# Side-chain swaps in a nanobody against human PHLDB1

The target was human Pleckstrin homology-like domain family B member 1 (PHLDB1).

Target sequence: SKVCRGYLVKMGGKIKSWKKRWFVFDRLKRTLSYYVDKHETKLKGVIYFQAIEEVYYDHLRSAAKKRFFRFTMVTESPNPALTFCVKTHDRLYYMVAPSAEAMRIWMDVIVTGAE

Starting nanobody, numbered sequentially along the chain: EVQLVESGGGLVQPGGSLRLSCAASGFDFDIYFMSWVRQAPGKGLEWIGRIYSGGSTLYNPSLKSLVTISRDNSKNTLYLQMNSLRAEDTATYYCARDIKYIKNPKTGETTEYMDVWGQGTTVTVSS

Predicted complex (target, then binder):
């Protein structure tokens, strides 16, 4: 529970496509980092716990409201039932867990970490 | 159809105990956070607590000593155990599905958004 590692599929930042990334949750460092792969040699991004504003299950409901995101293309998630969202002040991350068990674990660690 | 149905309410004497159940259907129960909320007659909603998908819990501090939330994912059922009940615990008790966690970045204060609610079960604590 101090560290959680695993692959998640996420929507890319610049190129809007679903990408497989190796995520590392670290409760002591208070970060959620992601890398190109499990070797953890090429860091792609870091989400600091204190920057997390929202975590939610219903990514389609938020996208459908379209408040400031007039062009937000909803590229269909490969598994909408296992998709969750993490919002920071400057970005909305869409992640897809590989299974219901993984979804349970990641939602639990991310929300409890951000609290 | 997503549905939550509470049961187990009724009349109980002061000092007694009661276990409420919430049967969930129409969704993958084990991945969602769930909450219990109550409403005393003539009062607003009072959040009791949340159970995370992994089974850990967070309680309203004023109720922490009186309540225990648990879940049985194999039965799609959420539970609320209440002990040492008092007249002030008379209320309608609701279960709800949490779908959004919101943190105020300035104060650190959190709120939840609950999209599906049960119809409630009434608990009356009276001699």
């Amino acid at each position: 529970s101090k560290v959680c590692r695993g692959y998640l599929v996420k929507m890319g930042g610049k190129i809007k496509s679903w990408k497989k990334r190796w995520f590392v949750f670290d409760r002591l460092k208070r970060t959620l980092s992601y890398y190109v792969d499990k070797h953890e040699t090429k860091l792609k991004g870091v989400i600091y716990f204190q920057a997390i504003e929202e975590v939610y299950y219903d990514h389609l409901r938020s996208a459908a409201k379209k408040r400031f995101f007039r062009f937000t293309m909803v590229t269909e998630s490969p598994n909408p039932a296992l998709t969750f969202c993490v919002k920071t002040h400057d970005r909305l991350y869409y992640m897809v867990a590989p299974s219901a068990e993984a979804m349970r674990i990641w939602m639990d660690v991310i929300v409890t970490g951000a609290e | 159809e997503v549905q939550l149905v509470e049961s187990g309410g009724g009349l109980v004497q002061p000092g007694g105990s009661l276990r409420l159940s919430c049967a969930a259907s129409g969704f993958d129960f084990d991945i969602y956070f769930m909450s219990w909320v109550r409403q005393a007659p003539g009062k607003g909603l009072e959040w009791i607590g949340r159970i995370y998908s992994g089974g850990s819990t967070l309680y309203n501090p004023s109720l922490k000593s009186l309540v225990t939330i648990s879940r049985d994912n194999s039965k799609n059922t959420l539970y609320l155990q209440m002990n040492s009940l008092r007249a002030e615990d008379t209320a309608t008790y609701y279960c709800a599905r949490d779908i959004k966690y919101i943190k105020n970045p300035k104060t650190g204060e959190t709120t939840e958004y609950m999209d599906v609610w049960g119809q409630g079960t009434t608990v009356t604590v009276s001699s």

All structures and rankings below were computed, so they represent predictions of binding rather than measurements.

## p.Leu58Tyr

The first mutant swapped the binder's CDR2 residue Leu58, which only grazed target Glu115, for tyrosine. It ranked about level with the starting design, which remained the incumbent. Tyr58 made no lasting target contact, so its ring apparently added little.

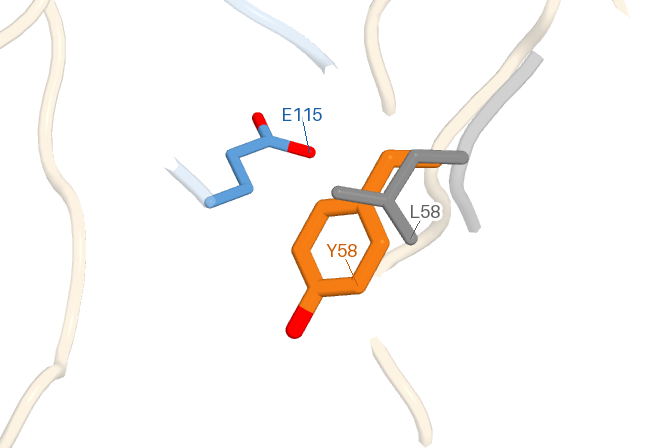
The p.Leu58Tyr swap, with the old side chain gray, the new one orange and target Glu115 blue. Throughout, dashed lines are the polar contacts of just the one model drawn; the text goes by what most predictions agree on, which may be fewer bonds.

## p.Phe33Tyr

In CDR1, Phe33 lay against target Met107, Asp108 and Val111, its backbone hydrogen-bonded to target Tyr57. With tyrosine there, the mutant ranked lower. No reliable pose emerged, leaving it uncertain whether the added hydroxyl fitted poorly.

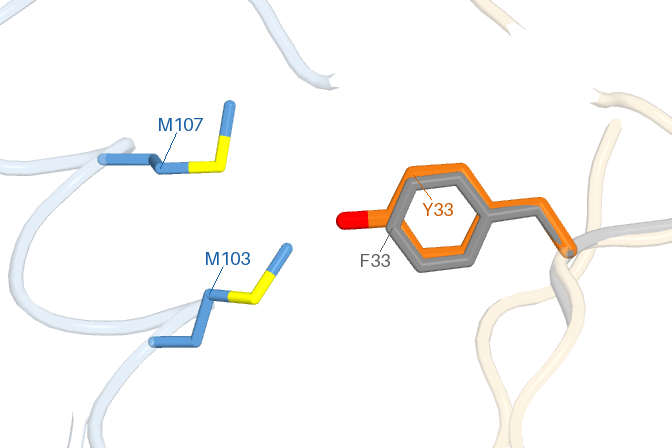
The p.Phe33Tyr swap with target Met103 and Met107, the old binder overlaid on the new pose.

## p.Phe33Met

Methionine next replaced the same ring against the target helix. This mutant also ranked lower and could not be placed with confidence. A flexible chain may have been a poor substitute for a flat aromatic surface.

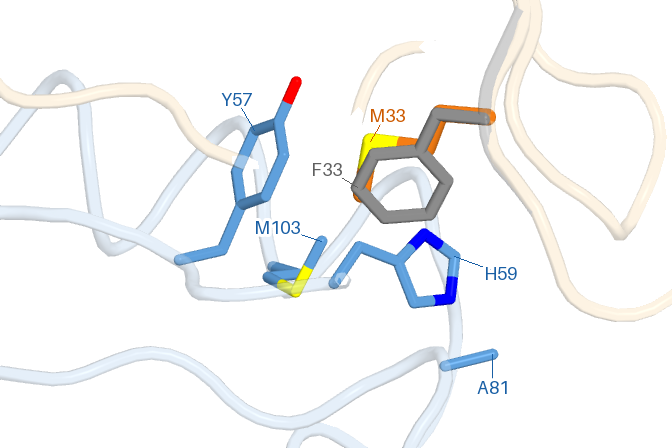
The p.Phe33Met swap with target Tyr57, His59, Ala81 and Met103, the old binder overlaid on the new pose.

## p.Phe33Trp

Tryptophan enlarged the Phe33 ring that lay on target Met107, Asp108 and Val111. Ranking higher, this mutant became the incumbent. Trp33 packed against target Val55, Tyr57, Met107 and Val111 and hydrogen-bonded to Tyr57 and Asp108. The indole probably helped by spanning strand and helix while offering a well-placed hydrogen-bond donor.

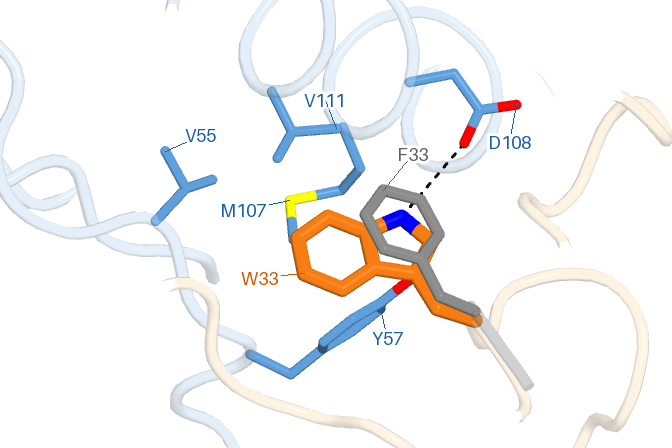
The p.Phe33Trp swap among target Val55, Tyr57, Met107, Asp108 and Val111.

## p.Leu58Asp

Aspartate replaced Leu58 at its glancing contact with target Glu115. The ranking was essentially unchanged, and leucine stayed. Asp58 put like charges together, and binder Arg50 lost its salt bridge to Glu115; the contacts did not explain why this was tolerated.

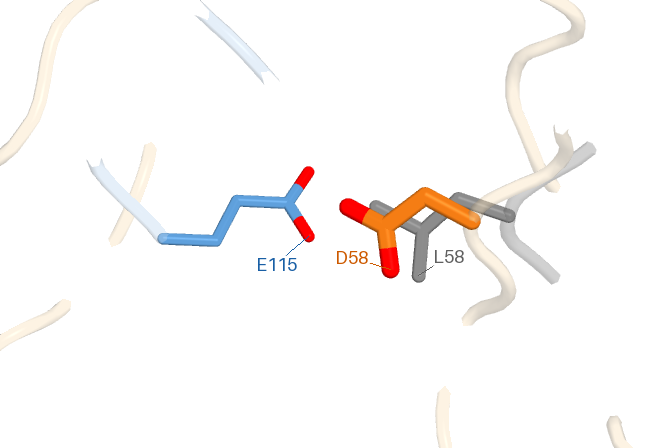
The p.Leu58Asp swap beside target Glu115.

## p.Lys103Asn

Lys103 in CDR3, which paired backbones with target Glu53 and hydrogen-bonded to the backbone of target Ala114, became asparagine. The mutant ranked lower. Asn103 preserved the pairing but lost the bond to Ala114, probably because it lacked lysine's reach.

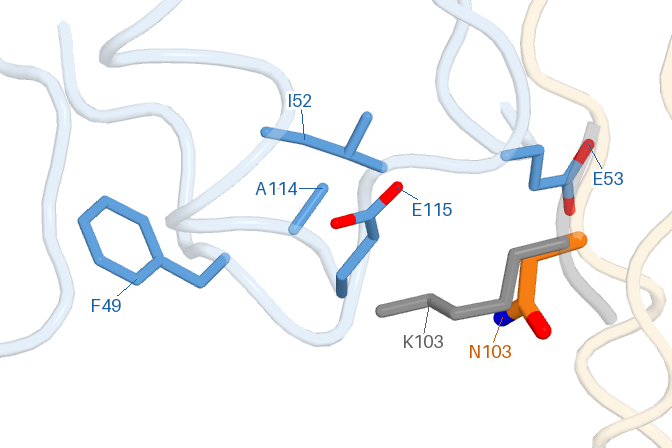
The p.Lys103Asn swap with target Phe49, Ile52, Glu53 and Ala114.

## p.Leu58Asn

Leu58, still only brushing target Glu115, was swapped for asparagine. The result ranked higher and was carried forward. Asn58 hydrogen-bonded to Glu115, suggesting that a short, neutral donor suited this carboxylate, which neither tyrosine nor aspartate had bonded to.

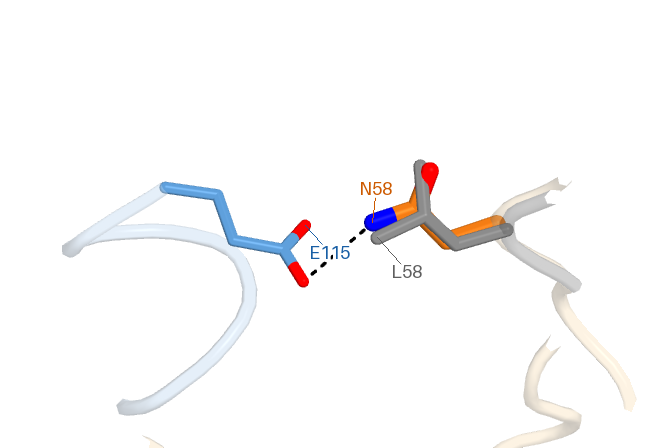
The p.Leu58Asn swap beside target Glu115.

## p.Tyr32Glu and p.Pro105Tyr

Glutamate replaced CDR1 Tyr32, which rested on target Tyr57, while tyrosine replaced CDR3 Pro105, which rested on target Glu53. Together they ranked lower. Glu32 formed a salt bridge with target Arg61, and Tyr105 spread across target Gln50, Ala51, Glu53 and His89. However, binder Ile31 and Trp33 lost their backbone bonds to Tyr57, which may have outweighed those gains. Neither swap could be blamed alone.

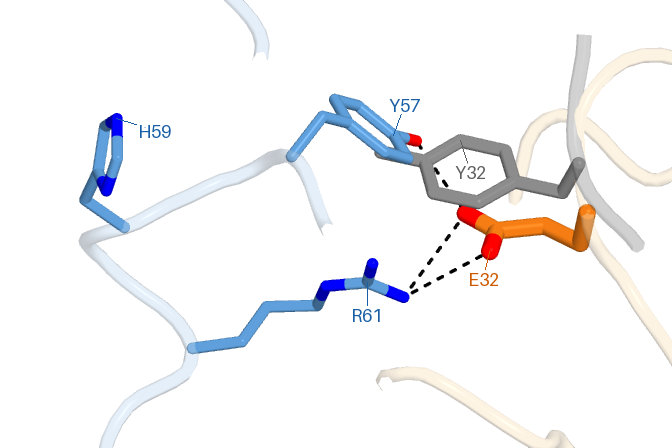
The p.Tyr32Glu swap with target Tyr57, His59 and Arg61.

## p.Ile31Leu and p.Ser53Thr

CDR1 Ile31, touching target Tyr57, Ala100 and Arg104, became leucine, and CDR2 Ser53, touching target Arg104 and Asp108, became threonine. The pair ranked higher, and both entered the incumbent. Leu31 packed against target Met103 and Arg104, while Thr53 added side-chain hydrogen bonds to Asp108 and the Arg104 backbone. Either swap, or both, could have improved the fit against the helix.

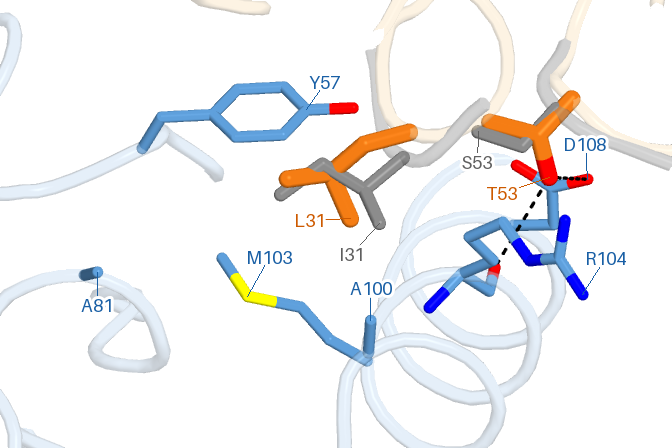
The p.Ile31Leu and p.Ser53Thr swaps with target Tyr57, Ala100, Met103, Arg104 and Asp108.

## p.Thr53Asn

Asparagine replaced the new Thr53, whose hydroxyl bonded to target Arg104 and Asp108. This mutant ranked far lower. It yielded no dependable pose, although the longer amide may have been unable to fit where the hydroxyl had.

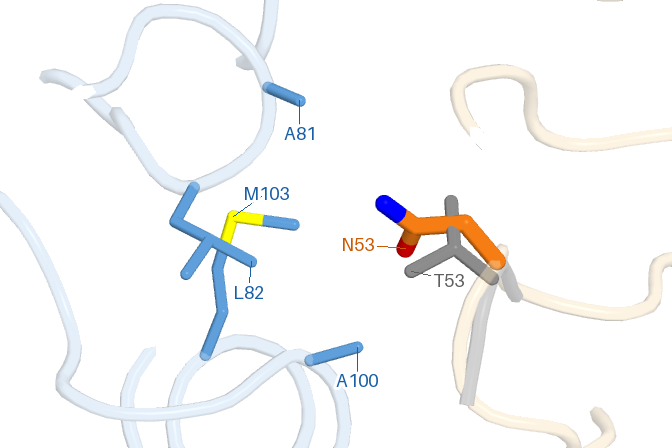
The p.Thr53Asn swap with target Ala81, Leu82, Ala100 and Met103, the old binder overlaid on the new pose.

## p.Tyr52Thr

CDR2 Tyr52 covered target Val111 and Thr112 and hydrogen-bonded to target Glu115. Its threonine mutant probably ranked lower and was not kept. Thr52 instead touched and bonded to target Asp108, seemingly too short to reach tyrosine's partners.

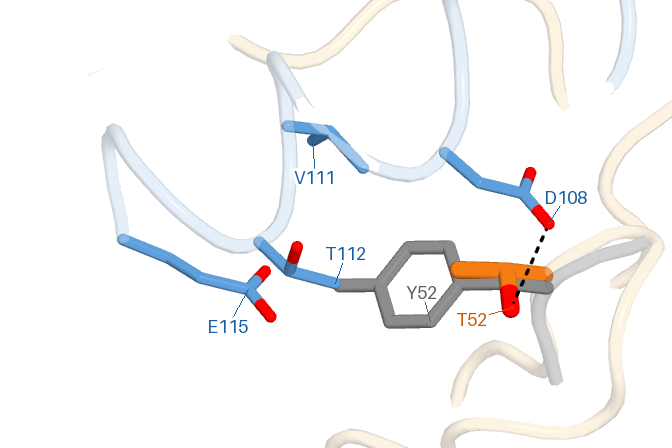
The p.Tyr52Thr swap with target Asp108, Val111, Thr112 and Glu115.

## p.Tyr101Phe

This swap removed the hydroxyl from CDR3 Tyr101, which paired backbones with target Val55 and lay against Val55, Val111 and Glu115. The mutant ranked higher and took over as incumbent. Phe101 held those contacts and added target Ala114, suggesting that a plain ring better suited this largely nonpolar patch.

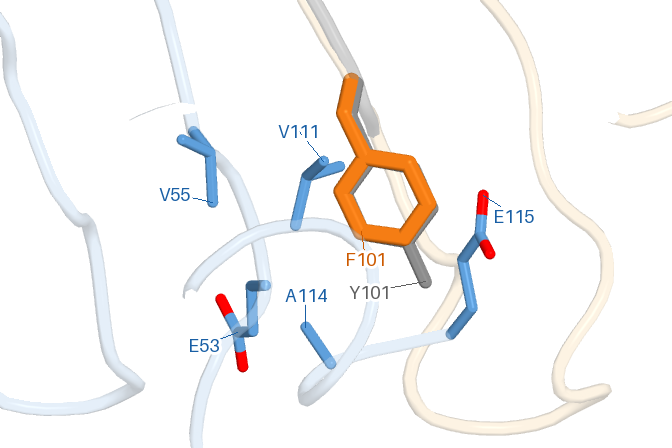
The p.Tyr101Phe swap among target Val55, Val111, Ala114 and Glu115.

## p.Phe101Arg

Arginine then replaced Phe101 among target Val55, Val111, Ala114 and Glu115. The result ranked far lower. Arg101 kept the backbone pairing and bonded to the Ala114 backbone but stopped packing against Val55, while binder Lys103 lost its bonds to target Ile52 and Ala114. A charged chain probably fitted the patch poorly and competed with Lys103.

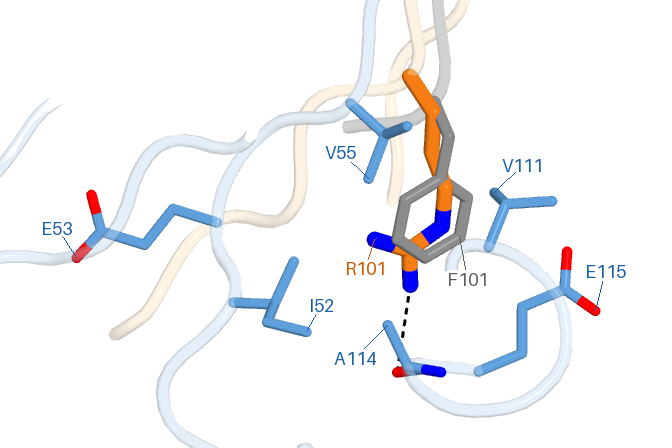
The p.Phe101Arg swap with target Ile52, Val55, Val111 and Ala114.

## p.Thr53Val

Valine put a methyl group in place of the Thr53 hydroxyl, which bonded to target Asp108 and the Arg104 backbone. The mutant ranked far lower. Val53 still touched Arg104, but the side-chain hydrogen bonds disappeared, as did CDR1's backbone bonds to target Tyr57. Because valine and threonine are similar in shape, the hydroxyl was probably what mattered.

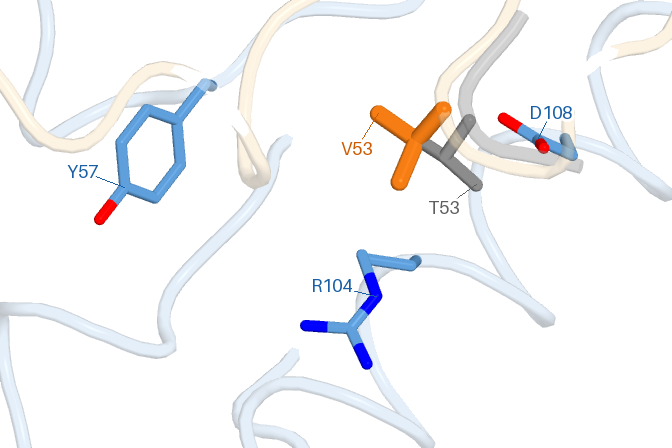
The p.Thr53Val swap with target Tyr57, Arg104 and Asp108.

## p.Tyr32Asp and p.Glu112Asn

Tyr32, by now contacting target Tyr57 and His59, became aspartate, and CDR3 Glu112, which had no stable target partner, became asparagine. This combination ranked far lower. Asp32 bonded to Tyr57 but left His59, and Asn112 remained unengaged. CDR1 again lost backbone bonds to Tyr57, hinting that an acid at binder position 32 disturbed the loop, though no mutant isolated that effect.

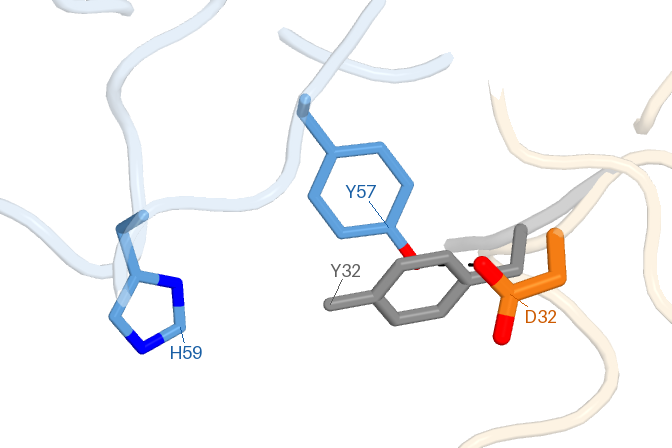
The p.Tyr32Asp swap with target Tyr57 and His59.

## p.Gly54Arg and p.Glu112Trp

Arginine replaced CDR2 Gly54, whose backbone bonded to target Asp108, and tryptophan replaced the unengaged Glu112. The mutant ranked higher, so both swaps were kept. Arg54 retained the bond and lay along target Arg104 and Ile105, while Trp112 covered target Val111 and Glu115. Broader packing along the helix was the likely benefit, but the contributions could not be separated.

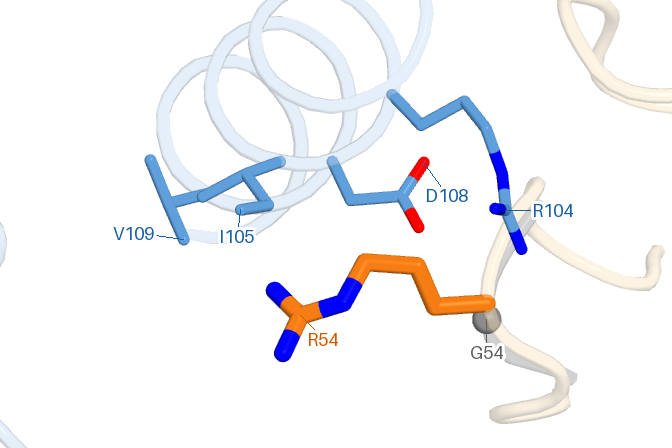
The p.Gly54Arg swap with target Arg104, Ile105, Asp108 and Val109.

## p.Trp33Phe

Trp33, which spanned target Val55, Tyr57, Met107 and Val111 and bonded to Asp108, was returned to phenylalanine. The reversion ranked lower. Phe33 lacked both the Val55 contact and the Asp108 hydrogen bond, supporting the earlier interpretation of the indole's role.

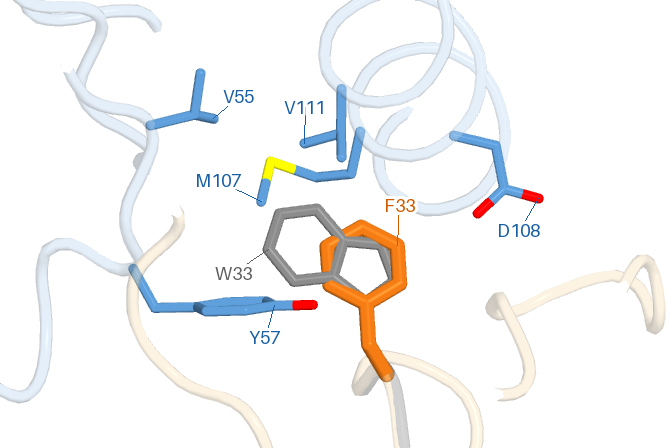
The p.Trp33Phe swap among target Val55, Tyr57, Met107, Asp108 and Val111.

## p.Trp33Leu

Leucine took the place of Trp33 between the target's strand and helix. It too ranked lower than the incumbent. Leu33 kept only its backbone bond to target Tyr57, presumably being too small to fill the space.

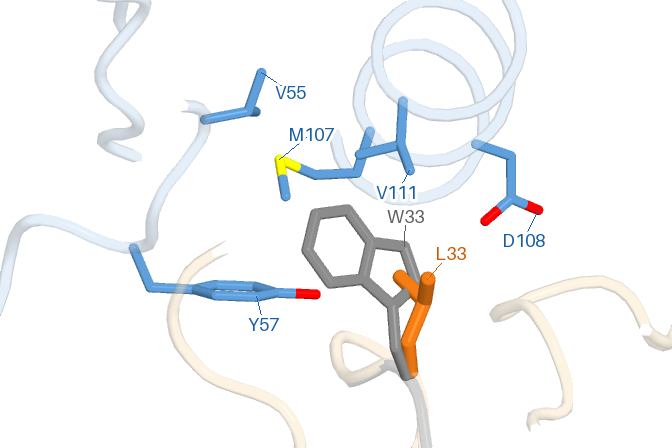
The p.Trp33Leu swap among target Val55, Tyr57, Met107, Asp108 and Val111.

## The final design and what the predictions favored

The best design was the last incumbent, which ranked far higher than the start and had a confidently predicted interface. It carried p.Ile31Leu, p.Phe33Trp, p.Ser53Thr, p.Gly54Arg, p.Leu58Asn, p.Tyr101Phe and p.Glu112Trp.

Final sequence: EVQLVESGGGLVQPGGSLRLSCAASGFDFDLYWMSWVRQAPGKGLEWIGRIYTRGSTNYNPSLKSLVTISRDNSKNTLYLQMNSLRAEDTATYYCARDIKFIKNPKTGETTWYMDVWGQGTTVTVSS

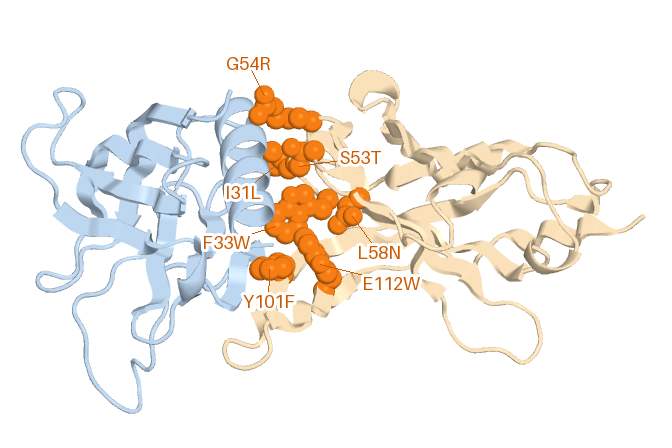
The final complex, with the target pale blue, the binder pale orange and side chains that differ from the start as orange spheres.

The predictions favored a binder that hydrogen-bonded through its backbone to the target strand from Glu53 to Tyr57 while covering the helix from Ala100 to Ala114. On the binder, the clearest preferences were for tryptophan at 33 to bridge those elements, a small hydroxyl-bearing residue at 53, a nonpolar ring at 101 and a long donor such as lysine at 103. Asparagine at 58 helped, although its bond to target Glu115 was not among the final contacts, and tyrosine at 52 was probably worth keeping. Binder Leu31, Arg54 and Trp112 packed along the helix, but each was supported only as part of a pair.

The predictions disfavored smaller residues at binder position 33, valine or asparagine at 53, arginine at 101, asparagine at 103 and possibly acids at 32. New salt bridges did not rescue mutants in which both binder residues 31 and 33 lost their backbone hold on target Tyr57.